# An antibody against the acidic helical face of a zinc ribbon protein

The surface this antibody covers is mostly helical and rich in glutamate and aspartate, with a few hydrophobic and basic side chains among the acids. It belongs to a zinc ribbon domain-containing protein from Anaerococcus.

Target sequence: MDFLDGVFSKVSKASNKVSESAKTKLEESKLRKEYKNLEEEMNEALRLLGCEVYDRLEKGESLPDFKEDRENIKSLYEKLTSLNSQINILTSATRKCPNCGAIYEANSNFCPICGQKREVDG

Starting antibody Fv: VH: QVQLVQSGPEVKKPGASVKVSCKASGYISTYYGISWVRQAPGQGLEWLGWISLKDGETNYAQKFQGRVTMTTDTSTSTASMELRSLRSDDTAVYYCARSYLRYDESSDQLYARFFSPWGQGTLVTVSS VL: DIQMTQSPVSLSASVGDRVTITCRASQSIGSRLNWYQQKPGRAPKLLIYYASLLKTGGPSRFSGRGSETEFSLTISSLQPEDFATYYCQQDYSAPPTFGQGTKLEIK

Antibody residues carry HC or LC for the heavy or light chain and are numbered sequentially along each, so residues without a prefix are the target's. Each step edits the parent, the best design so far. Every structure, and every gain, loss or tie, is a computational estimate rather than a measurement.

## CDR-H3 and the target's Leu48

Step 1 pairs HC F114L with LC S52R. HC Phe114 rests on Leu48, while LC Ser52 has no lasting contact. Versus the parent, this variant is probably the stronger binder, and both edits are kept. HC Leu114 still meets Leu48, and LC Arg52 finds no steady partner. The antibody shifts, bringing CDR-H1 onto Ser75, which may explain the gain, though neither edit can be credited alone.

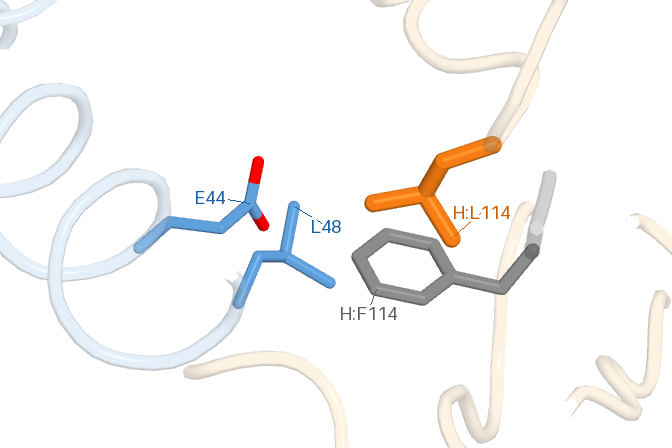
HC F114L near Glu44 and Leu48, with the old side chain gray, the new one orange and target residues blue. The close-ups each come from a single predicted structure, whose polar contacts are dashed; the text counts only contacts that most of the models share.

Step 2 makes HC R102K, where the arginine lies against Glu52 and forms a salt bridge with Asp69. Predicted affinity declines. Lysine pairs with both acids, but HC Arg98 and HC Tyr100 lose their bonds to Glu44, so the cost may arise elsewhere in the loop.

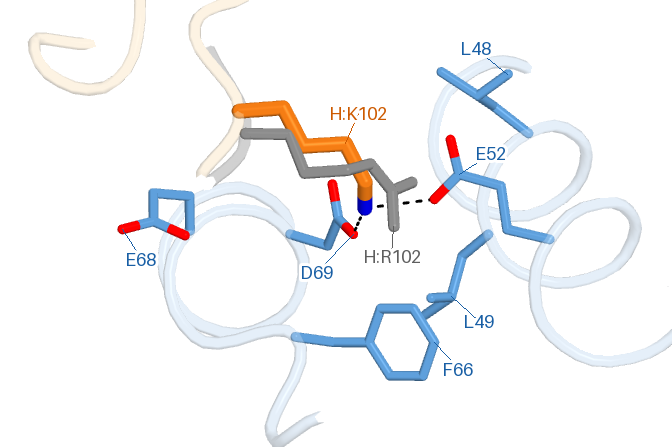
HC R102K among Glu52, Phe66, Glu68 and Asp69.

Step 3, HC L101V, shortens a leucine that only grazes Glu68. The mutant should bind about as well as the parent. Valine merely brushes Glu68 and Asp69, suggesting that neither side chain contributes much. As with any tie, the parent stays.

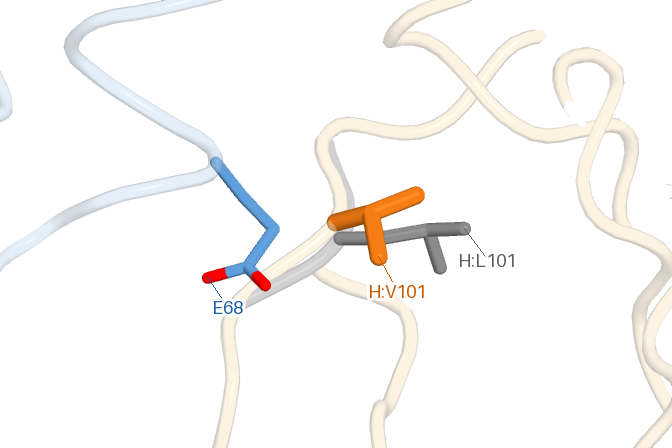
HC L101V beside Glu68.

Step 4 combines HC Y32F with HC R102K. HC Tyr32 hydrogen-bonds to Glu41 and Asn72, and HC Arg102 contacts Glu52 and Asp69. The predicted verdict is a loss. Lysine keeps the arginine's contacts, while phenylalanine, lacking a hydroxyl, loses both bonds. Since the lysine edit is unfavorable alone, the hydroxyl's share is uncertain.

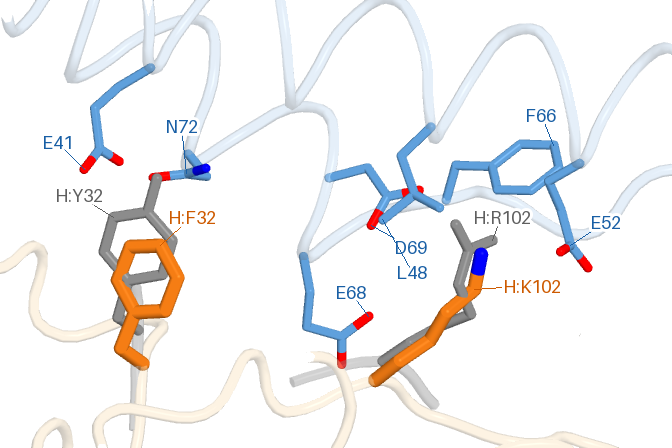
HC Y32F and HC R102K with Glu41, Glu52, Asp69 and Asn72.

Step 5 makes HC L114W and LC L53Q, replacing one leucine on Leu48 and another that skims Cys51. This variant is probably a weaker binder than the parent. Tryptophan stays on Leu48 and glutamine bonds to Arg47, but CDR-H1 lets go of Ser75, which may outweigh the new bond.

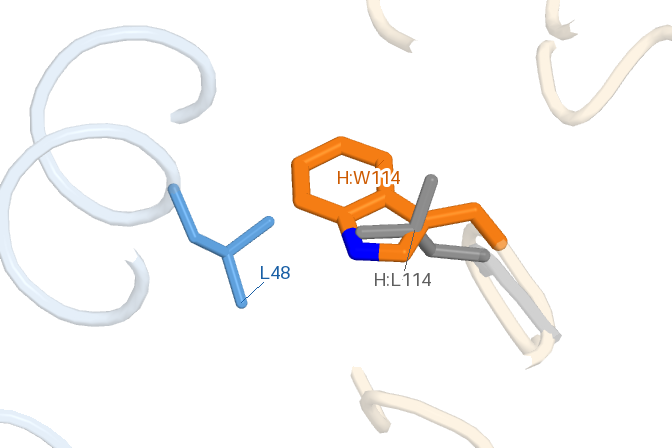
HC L114W at Leu48, with the old binder laid onto the new pose.

Step 6, HC L114N, swaps the same leucine on Leu48 for a polar residue. Computed affinity holds steady. Asparagine still sits against Leu48 as the pose shifts, so this position does not seem to require a hydrophobic side chain.

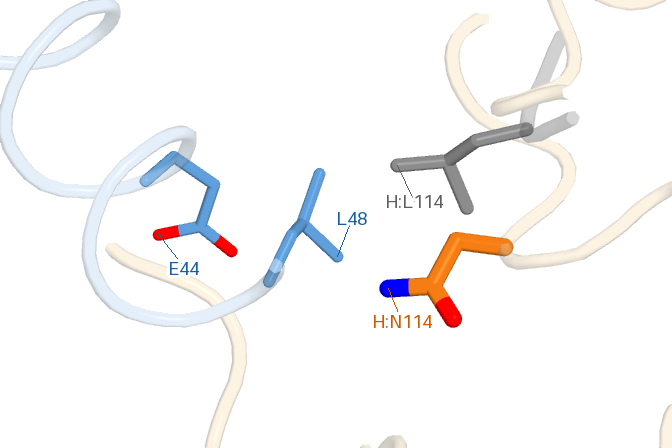
HC L114N near Glu44 and Leu48.

## CDR-H1, CDR-L2 and the loop between them

Step 7 introduces HC Y31R and LC T56R. The tyrosine lies across Glu71, Asn72 and Ser75, while the threonine touches Glu40 and bonds to Arg47. The mutant should bind much as the parent does. In a shifted pose, HC Arg31 forms salt bridges with Glu68 and Asp69, and LC Arg56 keeps only the Glu40 contact. The new charge pairs may just offset what is lost.

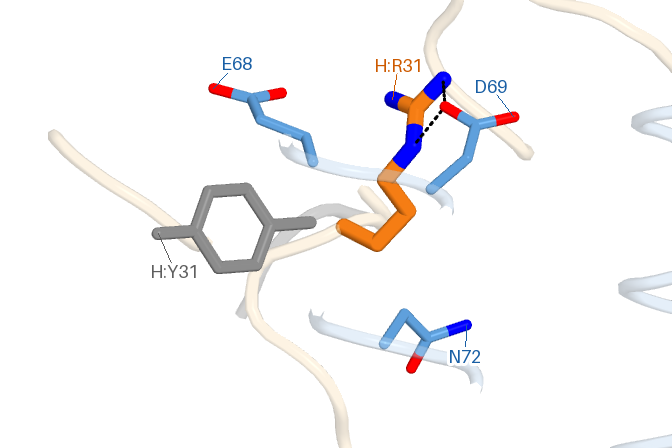
HC Y31R near Glu68, Asp69 and Asn72, with the old binder laid onto the new pose.

Step 8 is LC Y50L. The tyrosine leans on Cys51 and hydrogen-bonds to both its backbone and Asp55. The predicted verdict is a large loss. Leucine still touches Cys51 but makes neither bond, and CDR-H1 loses its bonds to Ser75. Hydrophobic contact alone appears insufficient here.

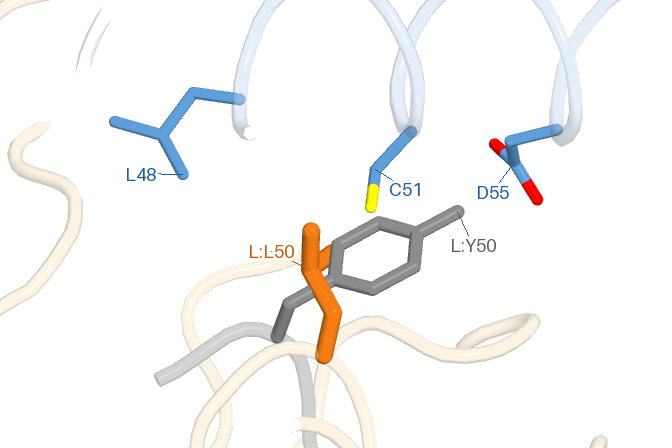
LC Y50L beside Leu48, Cys51 and Asp55.

Step 9, HC R102I, returns to the arginine on Glu52 and Asp69. Against the parent, this variant is probably the weaker binder. Isoleucine hardly reaches either acid, and the loop's bonds to Glu44 disappear again. A branched hydrocarbon likely suits this acidic patch poorly.

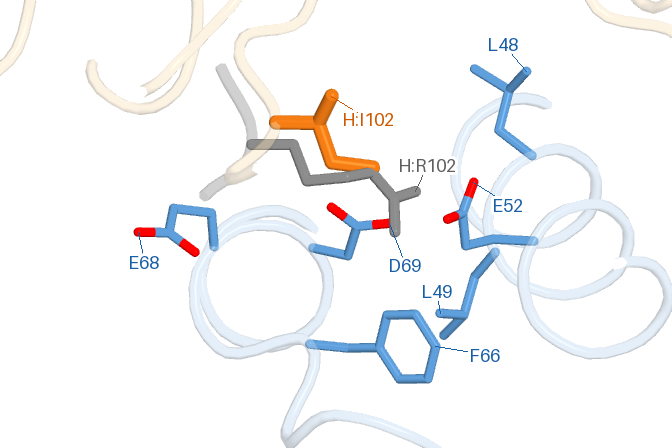
HC R102I among Glu52, Phe66, Glu68 and Asp69.

Step 10 combines HC Y32I and LC Y50K. The first tyrosine bonds to Glu41 and Asn72, the second to Asp55 and the Cys51 backbone. Modelled affinity falls. The pose shifts and isoleucine has no stable contact, while lysine touches Cys51 and pairs with Asp55. That polar link may be why the drop is smaller than with leucine at LC position 50.

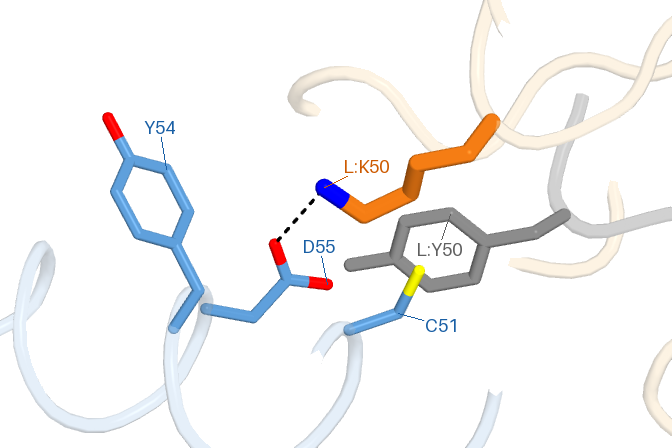
LC Y50K beside Cys51, Tyr54 and Asp55.

Step 11, HC L114Y, puts a ring in place of the leucine on Leu48. The mutant should match the parent in binding. Tyrosine only grazes Leu48, while HC Tyr100 gains contacts with Asp69. Close packing from HC position 114 seems dispensable, or easily compensated.

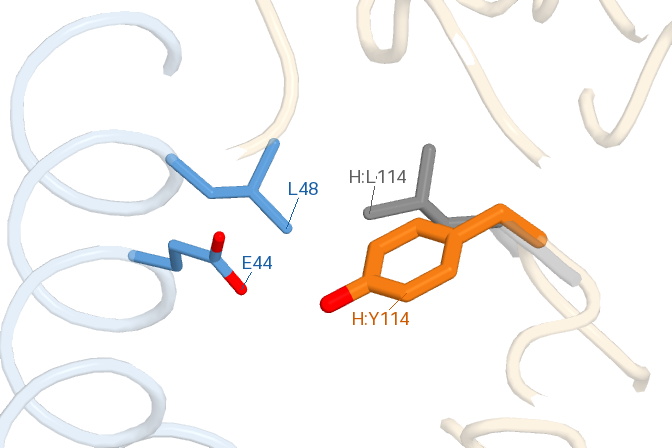
HC L114Y near Glu44 and Leu48.

Step 12 makes HC Y32K and HC E105H. The tyrosine bonds to Glu41 and Asn72, and the glutamate pairs with Arg56 while resting on Pro64. The computed verdict is a loss. Lysine forms a salt bridge with Glu41 but no hydrogen bond to Asn72, and histidine keeps only Pro64. Either missing bond could be responsible.

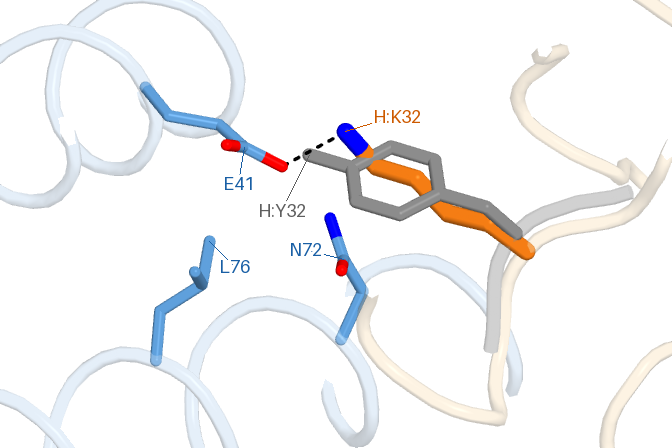
HC Y32K near Glu41, Asn72 and Leu76.

Step 13, HC Y27L, replaces a tyrosine that contacts Leu38 and Lys79 and bonds to Ser75. This variant is probably as good a binder as the parent. Leucine just brushes Lys79, but the pose shifts and HC Lys54 pairs with Glu68, perhaps making up the difference.

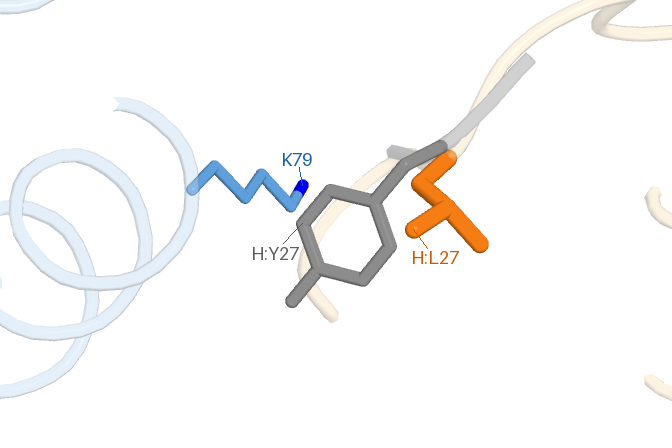
HC Y27L at Lys79, with the old binder laid onto the new pose.

## CDR-H3 and the target's stretch from Glu52 to Asp69

Step 14 pairs HC Y100I with HC R102S. The tyrosine covers Ala45 and Leu48 and bonds to Glu44, while the arginine meets Glu52 and Asp69. Predicted affinity is about unchanged. Isoleucine makes little contact, but serine hydrogen-bonds to Asp69 and HC Arg113 pairs with Glu52. Together with added light-chain packing, these may compensate.

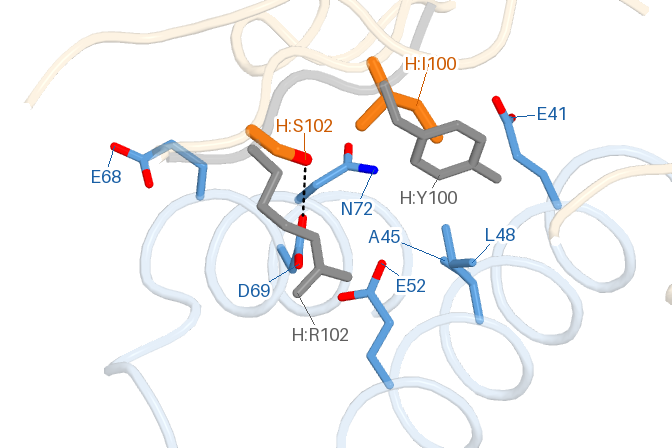
HC Y100I and HC R102S with Ala45, Leu48, Glu52 and Asp69.

Step 15 is HC Y103S, at a tyrosine that bonds to Glu68 only through its own backbone. The mutant should bind more avidly than the parent, and the edit is carried forward. Serine keeps the backbone bond and adds one from its side chain, probably because its short reach places a hydroxyl beside the carboxylate. LC Tyr49 and LC Tyr50 also settle onto Glu44 and Leu48, respectively.

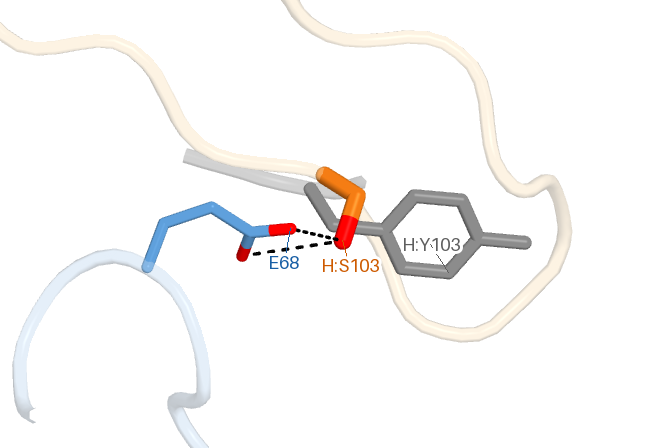
HC Y103S beside Glu68.

Step 16 makes HC R102S and LC R32G. In this parent, HC Arg102 pairs with Glu52, lies on Phe66 and sits near the like-charged Arg56, while LC Arg32 skims Glu52. The predicted verdict is neutral. Serine only grazes Glu68 and Asp69, glycine has no steady contact, and HC Tyr100 moves toward those two acids. Relief of repulsion may balance the lost salt bridge.

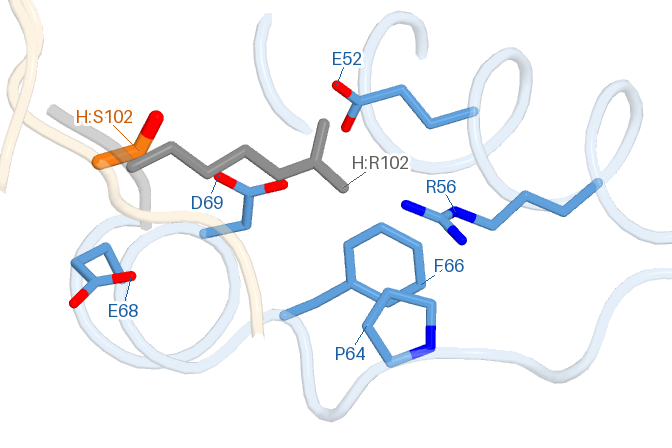
HC R102S among Glu52, Arg56, Phe66, Glu68 and Asp69.

Step 17 combines HC E105D, at the glutamate on Arg56 and Pro64, with LC R32K, at the arginine skimming Glu52. Versus the parent, this variant is probably an equally good binder. Aspartate preserves both contacts, suggesting that charge matters more than length. Lysine gains a salt bridge with Glu52, and the contacts do not explain why no benefit follows.

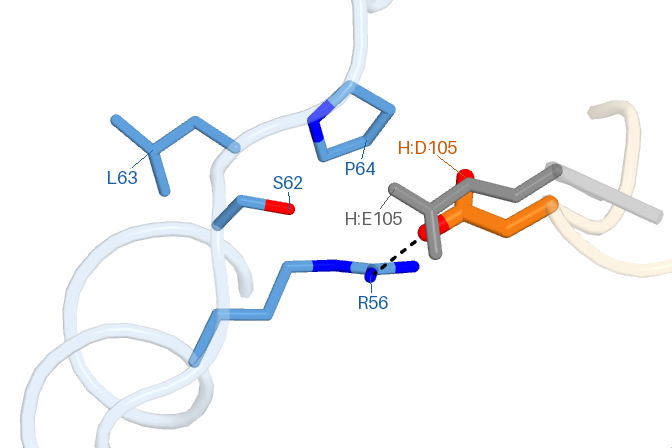
HC E105D near Arg56, Ser62, Leu63 and Pro64.

## The whole interface

The best design carries HC Y103S, HC F114L and LC S52R. It is predicted to bind far better than the start, with moderate confidence in the modelled interface.

Final sequence: VH: QVQLVQSGPEVKKPGASVKVSCKASGYISTYYGISWVRQAPGQGLEWLGWISLKDGETNYAQKFQGRVTMTTDTSTSTASMELRSLRSDDTAVYYCARSYLRSDESSDQLYARLFSPWGQGTLVTVSS VL: DIQMTQSPVSLSASVGDRVTITCRASQSIGSRLNWYQQKPGRAPKLLIYYARLLKTGGPSRFSGRGSETEFSLTISSLQPEDFATYYCQQDYSAPPTFGQGTKLEIK

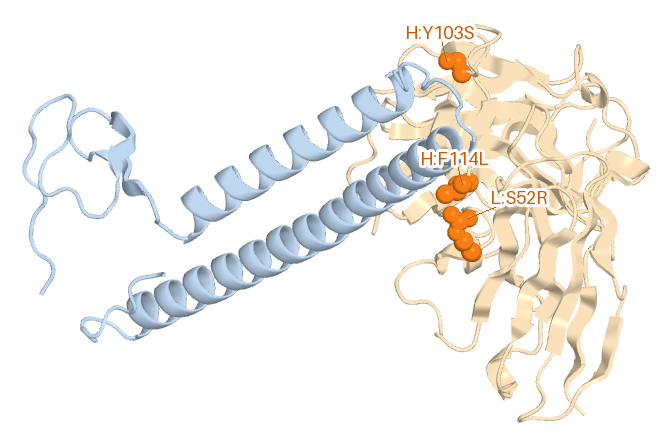
The final complex, with the target pale blue, the binder pale orange and side chains that differ from the start as orange spheres.

The predictions favor a binder that surrounds Leu48 with packing contacts and offers well-placed hydrogen bonds to the nearby acids. The clearest preferences are tyrosine at LC position 50, against Cys51 and Asp55, and a small hydroxyl side chain at HC position 103, facing Glu68. At HC position 102, arginine does better than lysine or isoleucine, although serine is tolerated in paired edits. Tyrosine at HC position 32 and an acid at HC position 105 also look worth keeping, on evidence from paired edits only. HC Arg98 and LC Lys55 supply modelled salt bridges to Glu41 and Glu44 but remain untested.

HC positions 27, 31, 101 and 114 appear more forgiving, though tryptophan at the last is suspect. Above all, the predictions argue against putting a plain hydrocarbon at LC position 50 or HC position 102, and against assuming that extra positive charge will help simply because the target is acidic.